Substitutions in a minibinder against prephenate dehydrogenase

The binder covered a helical surface on prephenate dehydrogenase from Alteromonadaceae, in a sequence that may represent one domain of the enzyme. Two stretches of the target, one near each end of the chain, formed this surface, with aliphatic and aromatic side chains lying among polar and charged ones. The starting design, an 83-residue minibinder, met it mainly through helices 2 and 4. All structures and binding effects described here were computed, and none was measured.

Target sequence: MNQVIDSLKQNLQLLYRKALDADARLDQLSAQGKGKFQQIFPAHAGFGTDNTRFSPYVAEVAEQVLQIEQAIDTPEPELIADTVKKMELLFSTLANFSASLKS

Starting binder sequence: MSEEARELLAELSDDDEIAFRLFAINYRVMLADGLSEEEALEVLRRVVEAKRSGVPKEQHAYILQVLMEKQARAREEAEAAAA

Co-folded model of the target and the binder:
């Protein structure tokens, strides 16, 4: 469990940095009139938020990591699996976003 | 994913599925950031060597991220120097 928590926290830090960079690029595009953005993820992706920026989705994941870390007993396996899945989705989508910019 | 990458990730995670997936994220991030497969493999090899040398399990994720950042920075510097 300690290695999983350490890995979640390290990946969360990386995810946050990438999300901030991506959101800054989205803001720049919007200011240029190029961004009438739809939600980053559809409702069925399993996120409890609905947003045109990445940071709110990362914040939801951060809350789940905190719940896993603060669990008195063993955290629910489903919560851990859901958190990892959401991280995988966010990293994949951020990578695709960066590739689409060709910057 | 190459057979070597899978083997290194399995060793690093002690075959734990969740830990494997979390370390695998870092491998995929390195490739998405522009590192070659060989560069990404070298980072994984160094973390596994640290594990084999007795570095505590609690430090493996941190060391991996430090090495990832070093490799990314070295690539940026090499590209800037070549420009």
């Amino acid at each position: 469990m300690n290695q999983v928590i350490d890995s979640l926290k390290q990946n969360l830090q990386l995810l946050y940095r990438k999300a901030l960079d991506a959101d800054a690029r989205l803001d720049q595009l919007s200011a240029q009139g190029k961004g009438k953005f739809q939600q980053i993820f559809p409702a069925h992706a399993g996120f409890g938020t609905d947003n045109t920026r990445f940071s709110p989705y990362v914040a939801e994941v951060a809350e789940q990591v905190l719940q896993i870390e603060q669990a008195i007993d063993t955290p629910e396996p489903e919560l851990i699996a859901d958190t990892v899945k959401k991280m995988e989705l966010l990293f994949s989508t951020l990578a695709n976003f960066s590739a689409s910019l060709k910057s | 994913m190459s057979e070597e990458a899978r083997e290194l990730l399995a060793e690093l995670s002690d075959d734990d599925e969740i830990a494997f997936r979390l370390f695998a994220i870092n491998y995929r991030v390195m490739l998405a950031d522009g590192l070659s497969e060989e560069e990404a493999l070298e980072v994984l090899r160094r973390v596994v060597e640290a594990k084999r040398s007795g570095v505590p399990k609690e430090q493996h994720a941190y060391i991996l991220q430090v090495l990832m950042e070093k490799q990314a920075r070295a690539r940026e510097e090499a590209e800037a120097a070549a420009a």

Every substitution was made in the binder. Each mutant was built from and compared with the best design up to that point, called the parent.

L22Q was predicted to impair binding severely. The binder's L22, on helix 2, had rested against target V4, S7, L8 and V84. Glutamine kept S7 and L8, along with a backbone hydrogen bond to target N11, but lost both valines. A polar amide was probably a poor match for this largely hydrophobic patch, and leucine was retained.

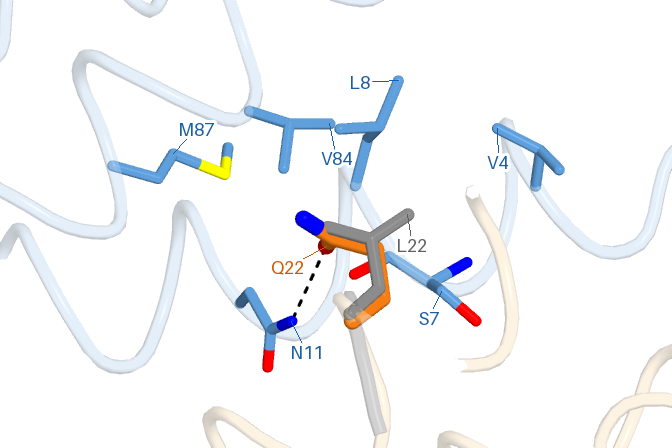
L22Q is shown near target V4, S7, L8, N11, V84 and M87, with the old side chain in gray, the new one in orange and target residues in blue. These views use one predicted model apiece and draw its polar contacts as dashes; some don't hold up in repeat predictions, and the text doesn't count them.

Q65H was predicted to improve binding. On helix 4, glutamine had touched target Q10 and hydrogen-bonded to its backbone. Histidine gave up that bond but lay against target Q10, N11 and L14 and formed a hydrogen bond to N11. Elsewhere, binder A61 gained contact with target D6, while binder V29 lost target L14. The flat, polar ring appeared to suit a site that mixed amides with a leucine. This mutant became the parent.

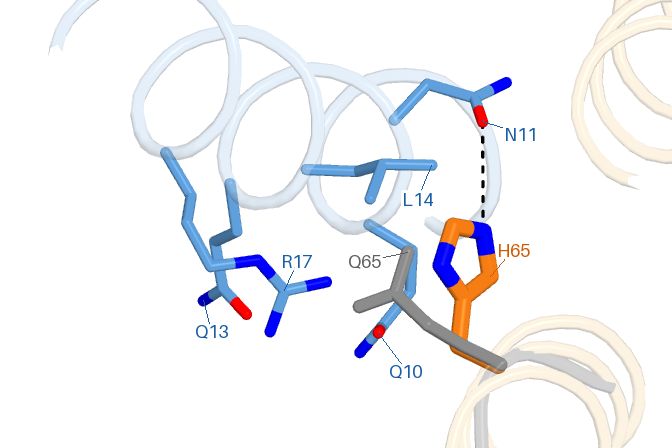
Q65H is shown with target Q10, N11, Q13, L14 and R17.

With E58R, predicted binding was essentially unchanged. The glutamate on helix 4 had only grazed target N2 and D6, whereas arginine formed a salt bridge with D6. Binder A61 meanwhile lost contact with target Q10. The new charge pair may have been too exposed to water to add much, and the substitution was not kept.

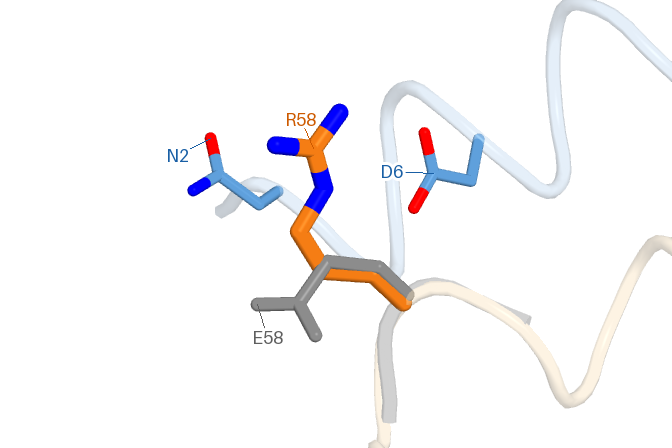
E58R is shown with target N2 and D6.

The A32P mutant was predicted to bind far worse. The alanine had made only marginal contact with target A95, and with proline the binder could not be placed reliably. Proline lacks the backbone NH that a helix uses for hydrogen bonding, so distortion of helix 2 was a likelier cause than loss of that contact.

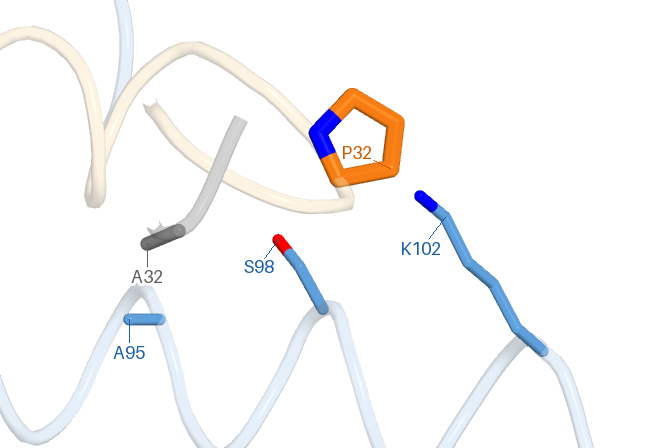
A32P is shown laid onto the parent's pose, with target A95, S98 and K102.

L12I and R28K together left predicted binding about the same. Isoleucine on helix 1 preserved the backbone hydrogen bond to target Q3. Arginine on helix 2 had been at the edge of target E88, and lysine made no consistent contact. The hydrogen bonds from binder L22 and H65 to target N11 disappeared, as did the contact between binder A61 and target Q10. These conservative substitutions were tolerated but not adopted.

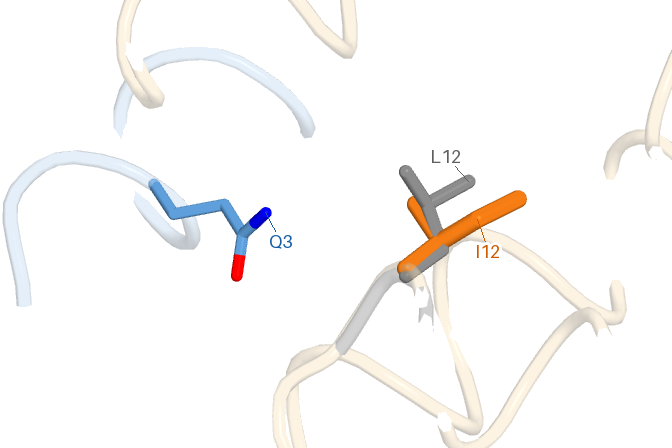
L12I is shown with target Q3.

Predicted binding was much weaker for L22W combined with H65E. The leucine had occupied the patch around target V4, L8 and V84, and the histidine had covered target Q10, N11 and L14. No dependable pose was obtained for the mutant. Tryptophan may have been too bulky, and glutamate placed a charge near a leucine, but their effects could not be separated.

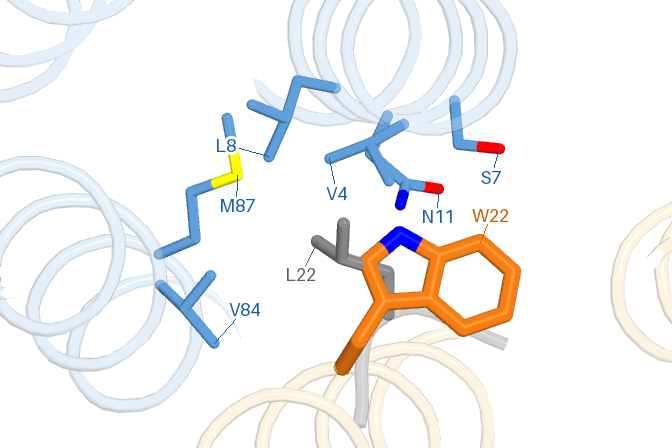
L22W is shown with target V4, S7, L8, N11, V84 and M87.

D16W with V29F was predicted to impair binding greatly. Binder D16, in a loop, had hardly reached target V4, while V29 on helix 2 had sat against target F91. The mutant's position on the target was uncertain. Either aromatic ring could have crowded the interface, and removing the aspartate could also have disturbed the loop.

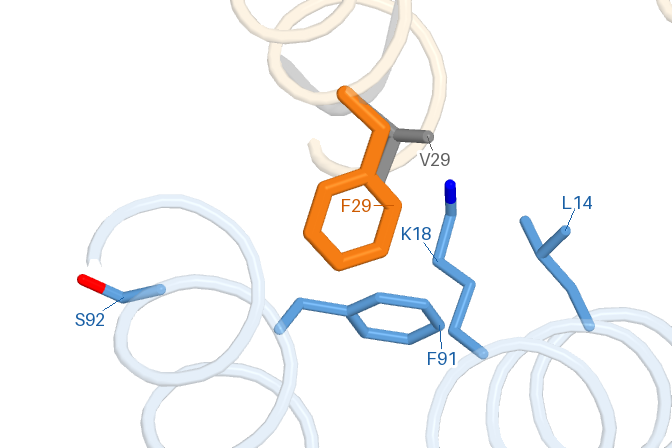
V29F is shown laid onto the parent's pose, with target L14, K18, F91 and S92.

The mutant carrying R21N and M68Q was predicted to bind much worse. Binder R21, on helix 2, had leaned on target V84 and formed a salt bridge with E88, whereas M68 on helix 4 had only brushed target L14. No reliable complex was modelled. Asparagine has neither the reach nor the charge of arginine, which made R21N the more plausible cause, although it was not tested alone.

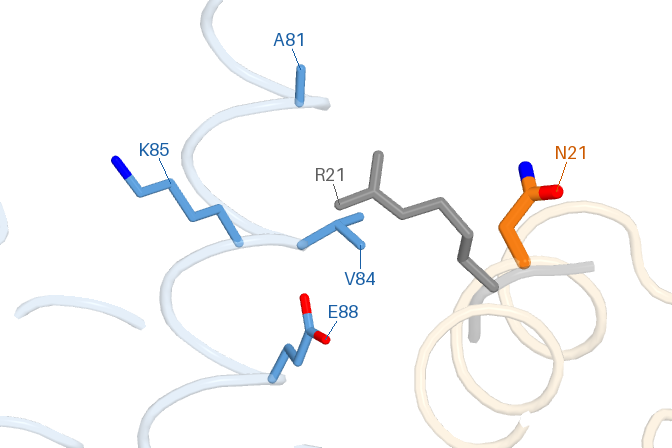
R21N is shown with target A81, V84, K85 and E88.

For F23A with K57F, predicted binding was far weaker. Both original residues, on helices 2 and 4 respectively, had contacted target Q3, and the mutant gave no trustworthy pose. The pair removed a large side chain that may have supported the binder's own fold and put a hydrophobic ring beside a polar target residue. Either could have contributed.

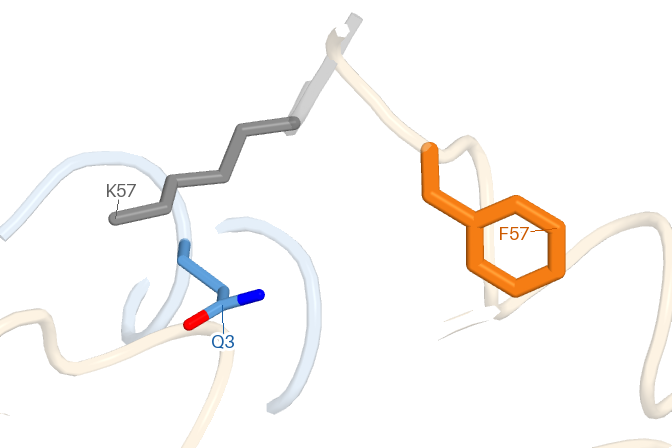
K57F is shown laid onto the parent's pose, with target Q3.

R28W and E69Q were together predicted to impair binding heavily. Tryptophan made more contact than arginine had, hydrogen-bonding to target E88 and lying against E88, F91 and S92. On helix 4, however, glutamine lost the salt bridge between binder E69 and target R17. The binder also shifted: I18, R21 and A24 gained contacts with target A81, K85 and E88, respectively, while L12, I18 and L22 lost theirs with target Q3, V4 and S7. The added contacts apparently did not make up for those lost, and the pair was discarded.

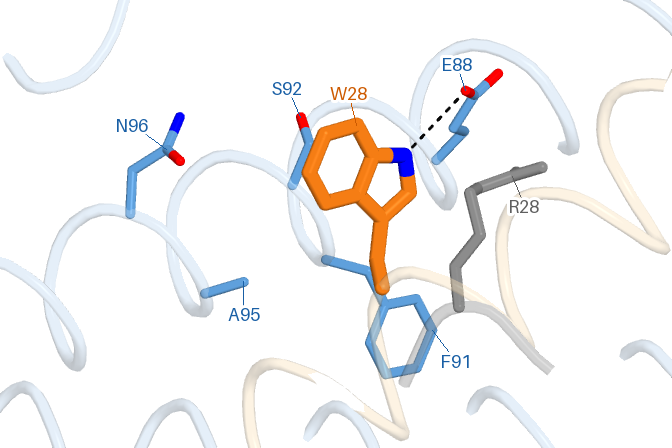
R28W is shown with target E88, F91, S92, A95 and N96.

The A19L and Y62K mutant was predicted to bind better. Alanine on helix 2 had scarcely reached target Q3 and V4, and leucine settled against both. On helix 4, lysine remained as peripheral to target Q10 as tyrosine had been. Binder L12 and L22 lost their backbone hydrogen bonds to target Q3 and N11, and binder F23 lost contact with Q3. The contacts suggested that leucine filled a gap beside the valine, though neither substitution was isolated. Both passed into the new parent.

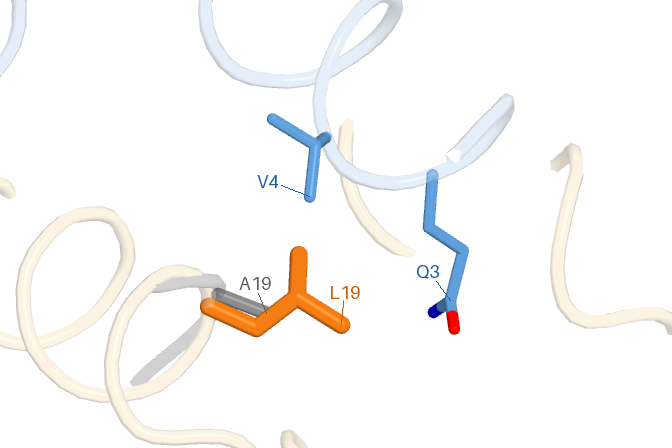
A19L is shown with target Q3 and V4.

L22H with I25S was predicted to impair binding drastically. These helix 2 residues had covered adjoining parts of the target, leucine around V4, L8 and V84, and isoleucine over M87, E88 and F91. The mutant could not be positioned with confidence. Making both side chains polar probably removed much of the hydrophobic center of the interface, consistent with the result for L22Q.

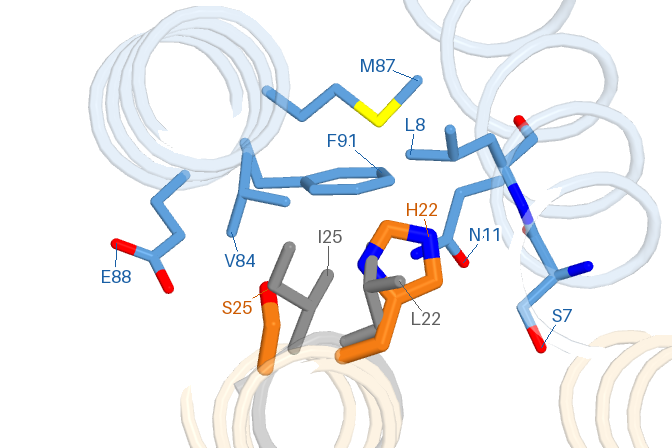
L22H and I25S are shown with target S7, L8, N11, V84, M87, E88 and F91.

E79F had no appreciable effect on predicted binding. Neither glutamate nor phenylalanine at this helix 4 position made persistent contact with the target. A backbone hydrogen bond appeared between binder K57 and target Q3, without evident benefit. Position 79 seemed to lie outside the interface, and the parent was kept.

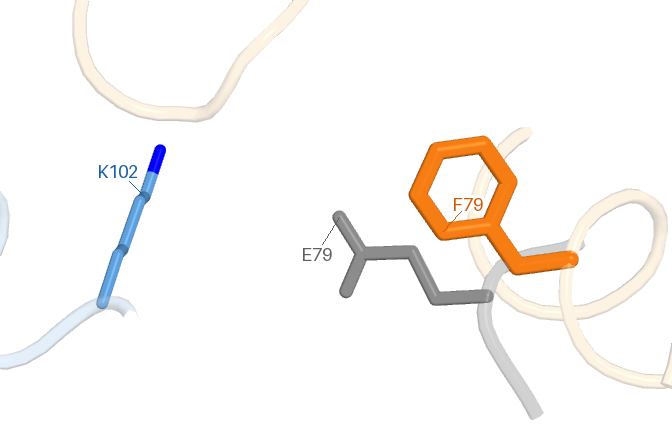
E79F is shown with target K102.

Predicted binding was weaker with H65L. Histidine had spanned target Q10, N11 and L14, but leucine touched only Q10. Binder V29 regained target L14, which did not compensate. As with Q65H, the result suggested that the ring's shape and polarity let it cover this site better than the alternative, so histidine stayed.

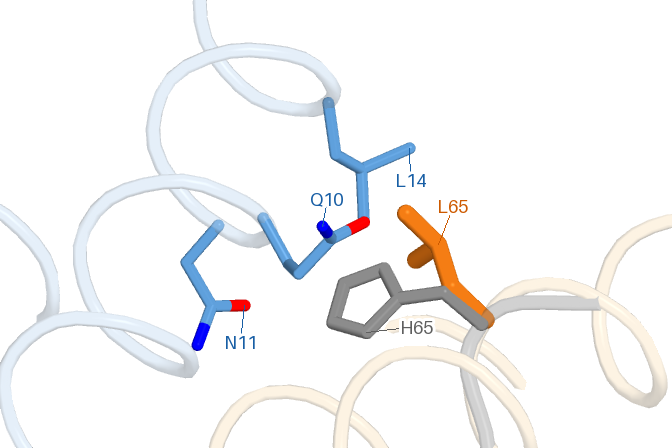
H65L is shown with target Q10, N11 and L14.

The combination of L19A and H65G was predicted to bind far worse. Alanine again fell short of target Q3 and V4, and glycine left only a trace of contact with target Q10. Binder L12, L22 and F23 recovered the interactions lost when L19 was introduced, but binder I25 lost target M87. Trimming both side chains probably opened gaps, and glycine may also have destabilized helix 4.

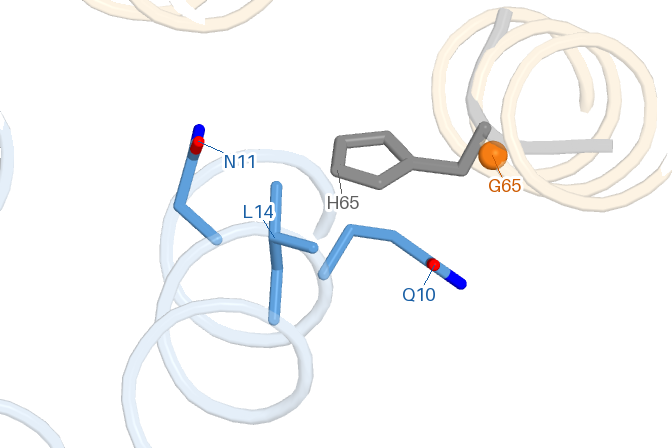
H65G is shown with target Q10, N11 and L14.

L19F paired with M68L made predicted binding much weaker. Phenylalanine touched target Q3 and V4 as leucine had, while position 68 lost its faint contact with target L14. Binder V29 gained L14, but binder I18 and L22 lost target V4 and S7, respectively. The larger ring may have pushed its neighbors away, although these modest changes did not fully explain so large an effect, and M68L could have shared in it.

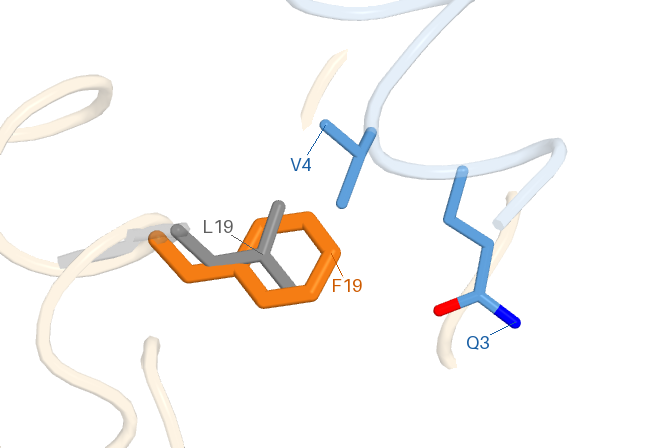
L19F is shown with target Q3 and V4.

I25M with K62R was predicted to improve binding. Methionine kept the isoleucine's contacts with target M87, E88 and F91 and extended to N11. Arginine, like lysine, stayed at the margin of target Q10, and binder R21 added close contact with target E88 to its salt bridge. A longer, flexible hydrophobic side chain may have fitted better between the two stretches of the target, but a contribution from K62R could not be excluded. This mutant replaced the parent.

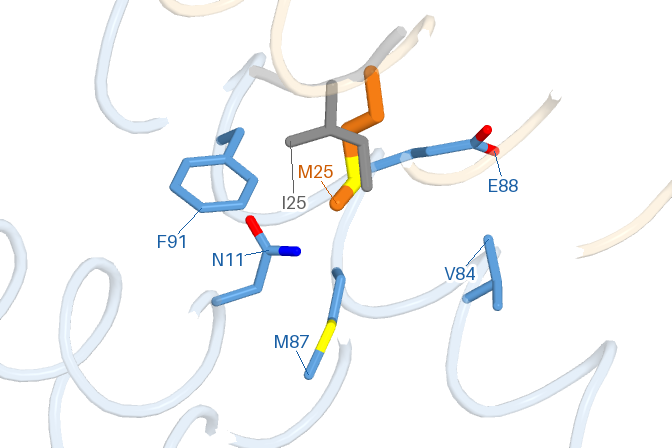
I25M is shown with target N11, V84, M87, E88 and F91.

L12P was predicted to impair binding sharply. The leucine had by then only a slight contact with target Q3, yet the proline mutant yielded no reliable pose. Because isoleucine had been tolerated here in an earlier parent, proline's restricted backbone, possibly disturbing helix 1, was the likely explanation.

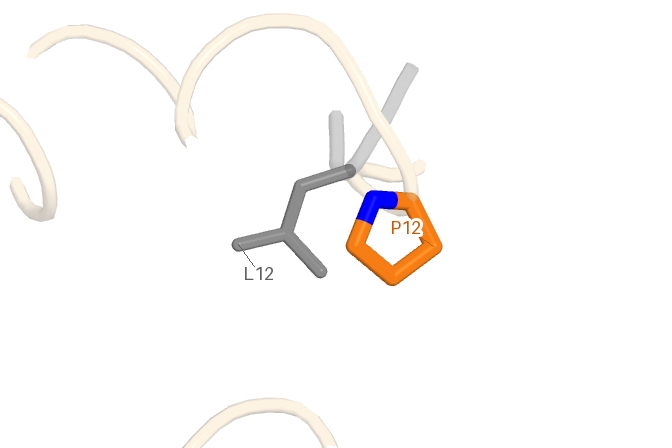
L12P is shown, with no target residue close enough to be drawn.

The A61R mutant was predicted to bind worse. Alanine on helix 4 had fitted against target D6 and S7. Arginine instead hydrogen-bonded to target S7 and N11 and lay along S7 and Q10. Binder I18 and M25 gained target V84, and L22 regained its backbone bond to N11, but binder R21, L22 and M25 lost close contacts with target E88, V4 and N11, respectively. The long side chain seemed to gain its hydrogen bonds at the expense of the fit of helix 2, and it was not retained.

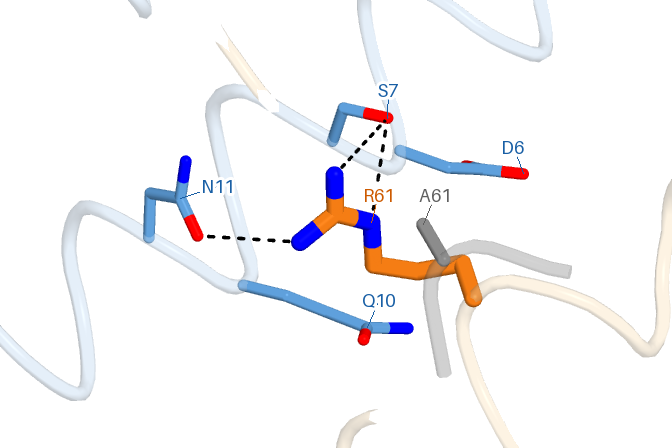
A61R is shown with target D6, S7, Q10 and N11.

The best design overall was the I25M and K62R mutant, which differed from the start by A19L, I25M, Y62R and Q65H. It was predicted to bind far better than the starting design, and its interface was modelled with confidence.

Final binder sequence: MSEEARELLAELSDDDEILFRLFAMNYRVMLADGLSEEEALEVLRRVVEAKRSGVPKEQHARILHVLMEKQARAREEAEAAAA

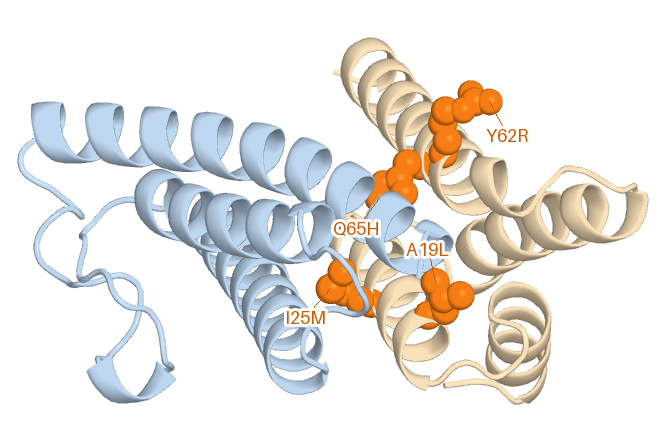
The whole final complex is shown with the target in pale blue, the binder in pale orange and the side chains that differ from the start as orange spheres.

For this target, the predictions favored medium-sized hydrophobic side chains along binder helix 2: L22 against target V4, L8 and V84, with I18 and L19 near target V4, M25 over target M87 and F91, and V29 beside F91. The support for L19 and M25 came from paired substitutions. Around this center, the favored design placed binder R21 and R28 in salt bridges with target E88, binder D33 opposite target K18, and binder N26 in a hydrogen bond with target N11. On helix 4, the predictions preferred a small residue at 61, facing target D6 and S7, and histidine at 65, against target Q10 and N11. They argued against a polar residue at 22, arginine at 61, leucine at 65 and proline at 12 or 32. Large aromatics at 19, 22, 28 or 29 were also suspect, though each was tried only alongside another substitution. An added salt bridge or hydrogen bond did not by itself strengthen predicted binding, and the predictions generally favored preserving the close fit of helix 2.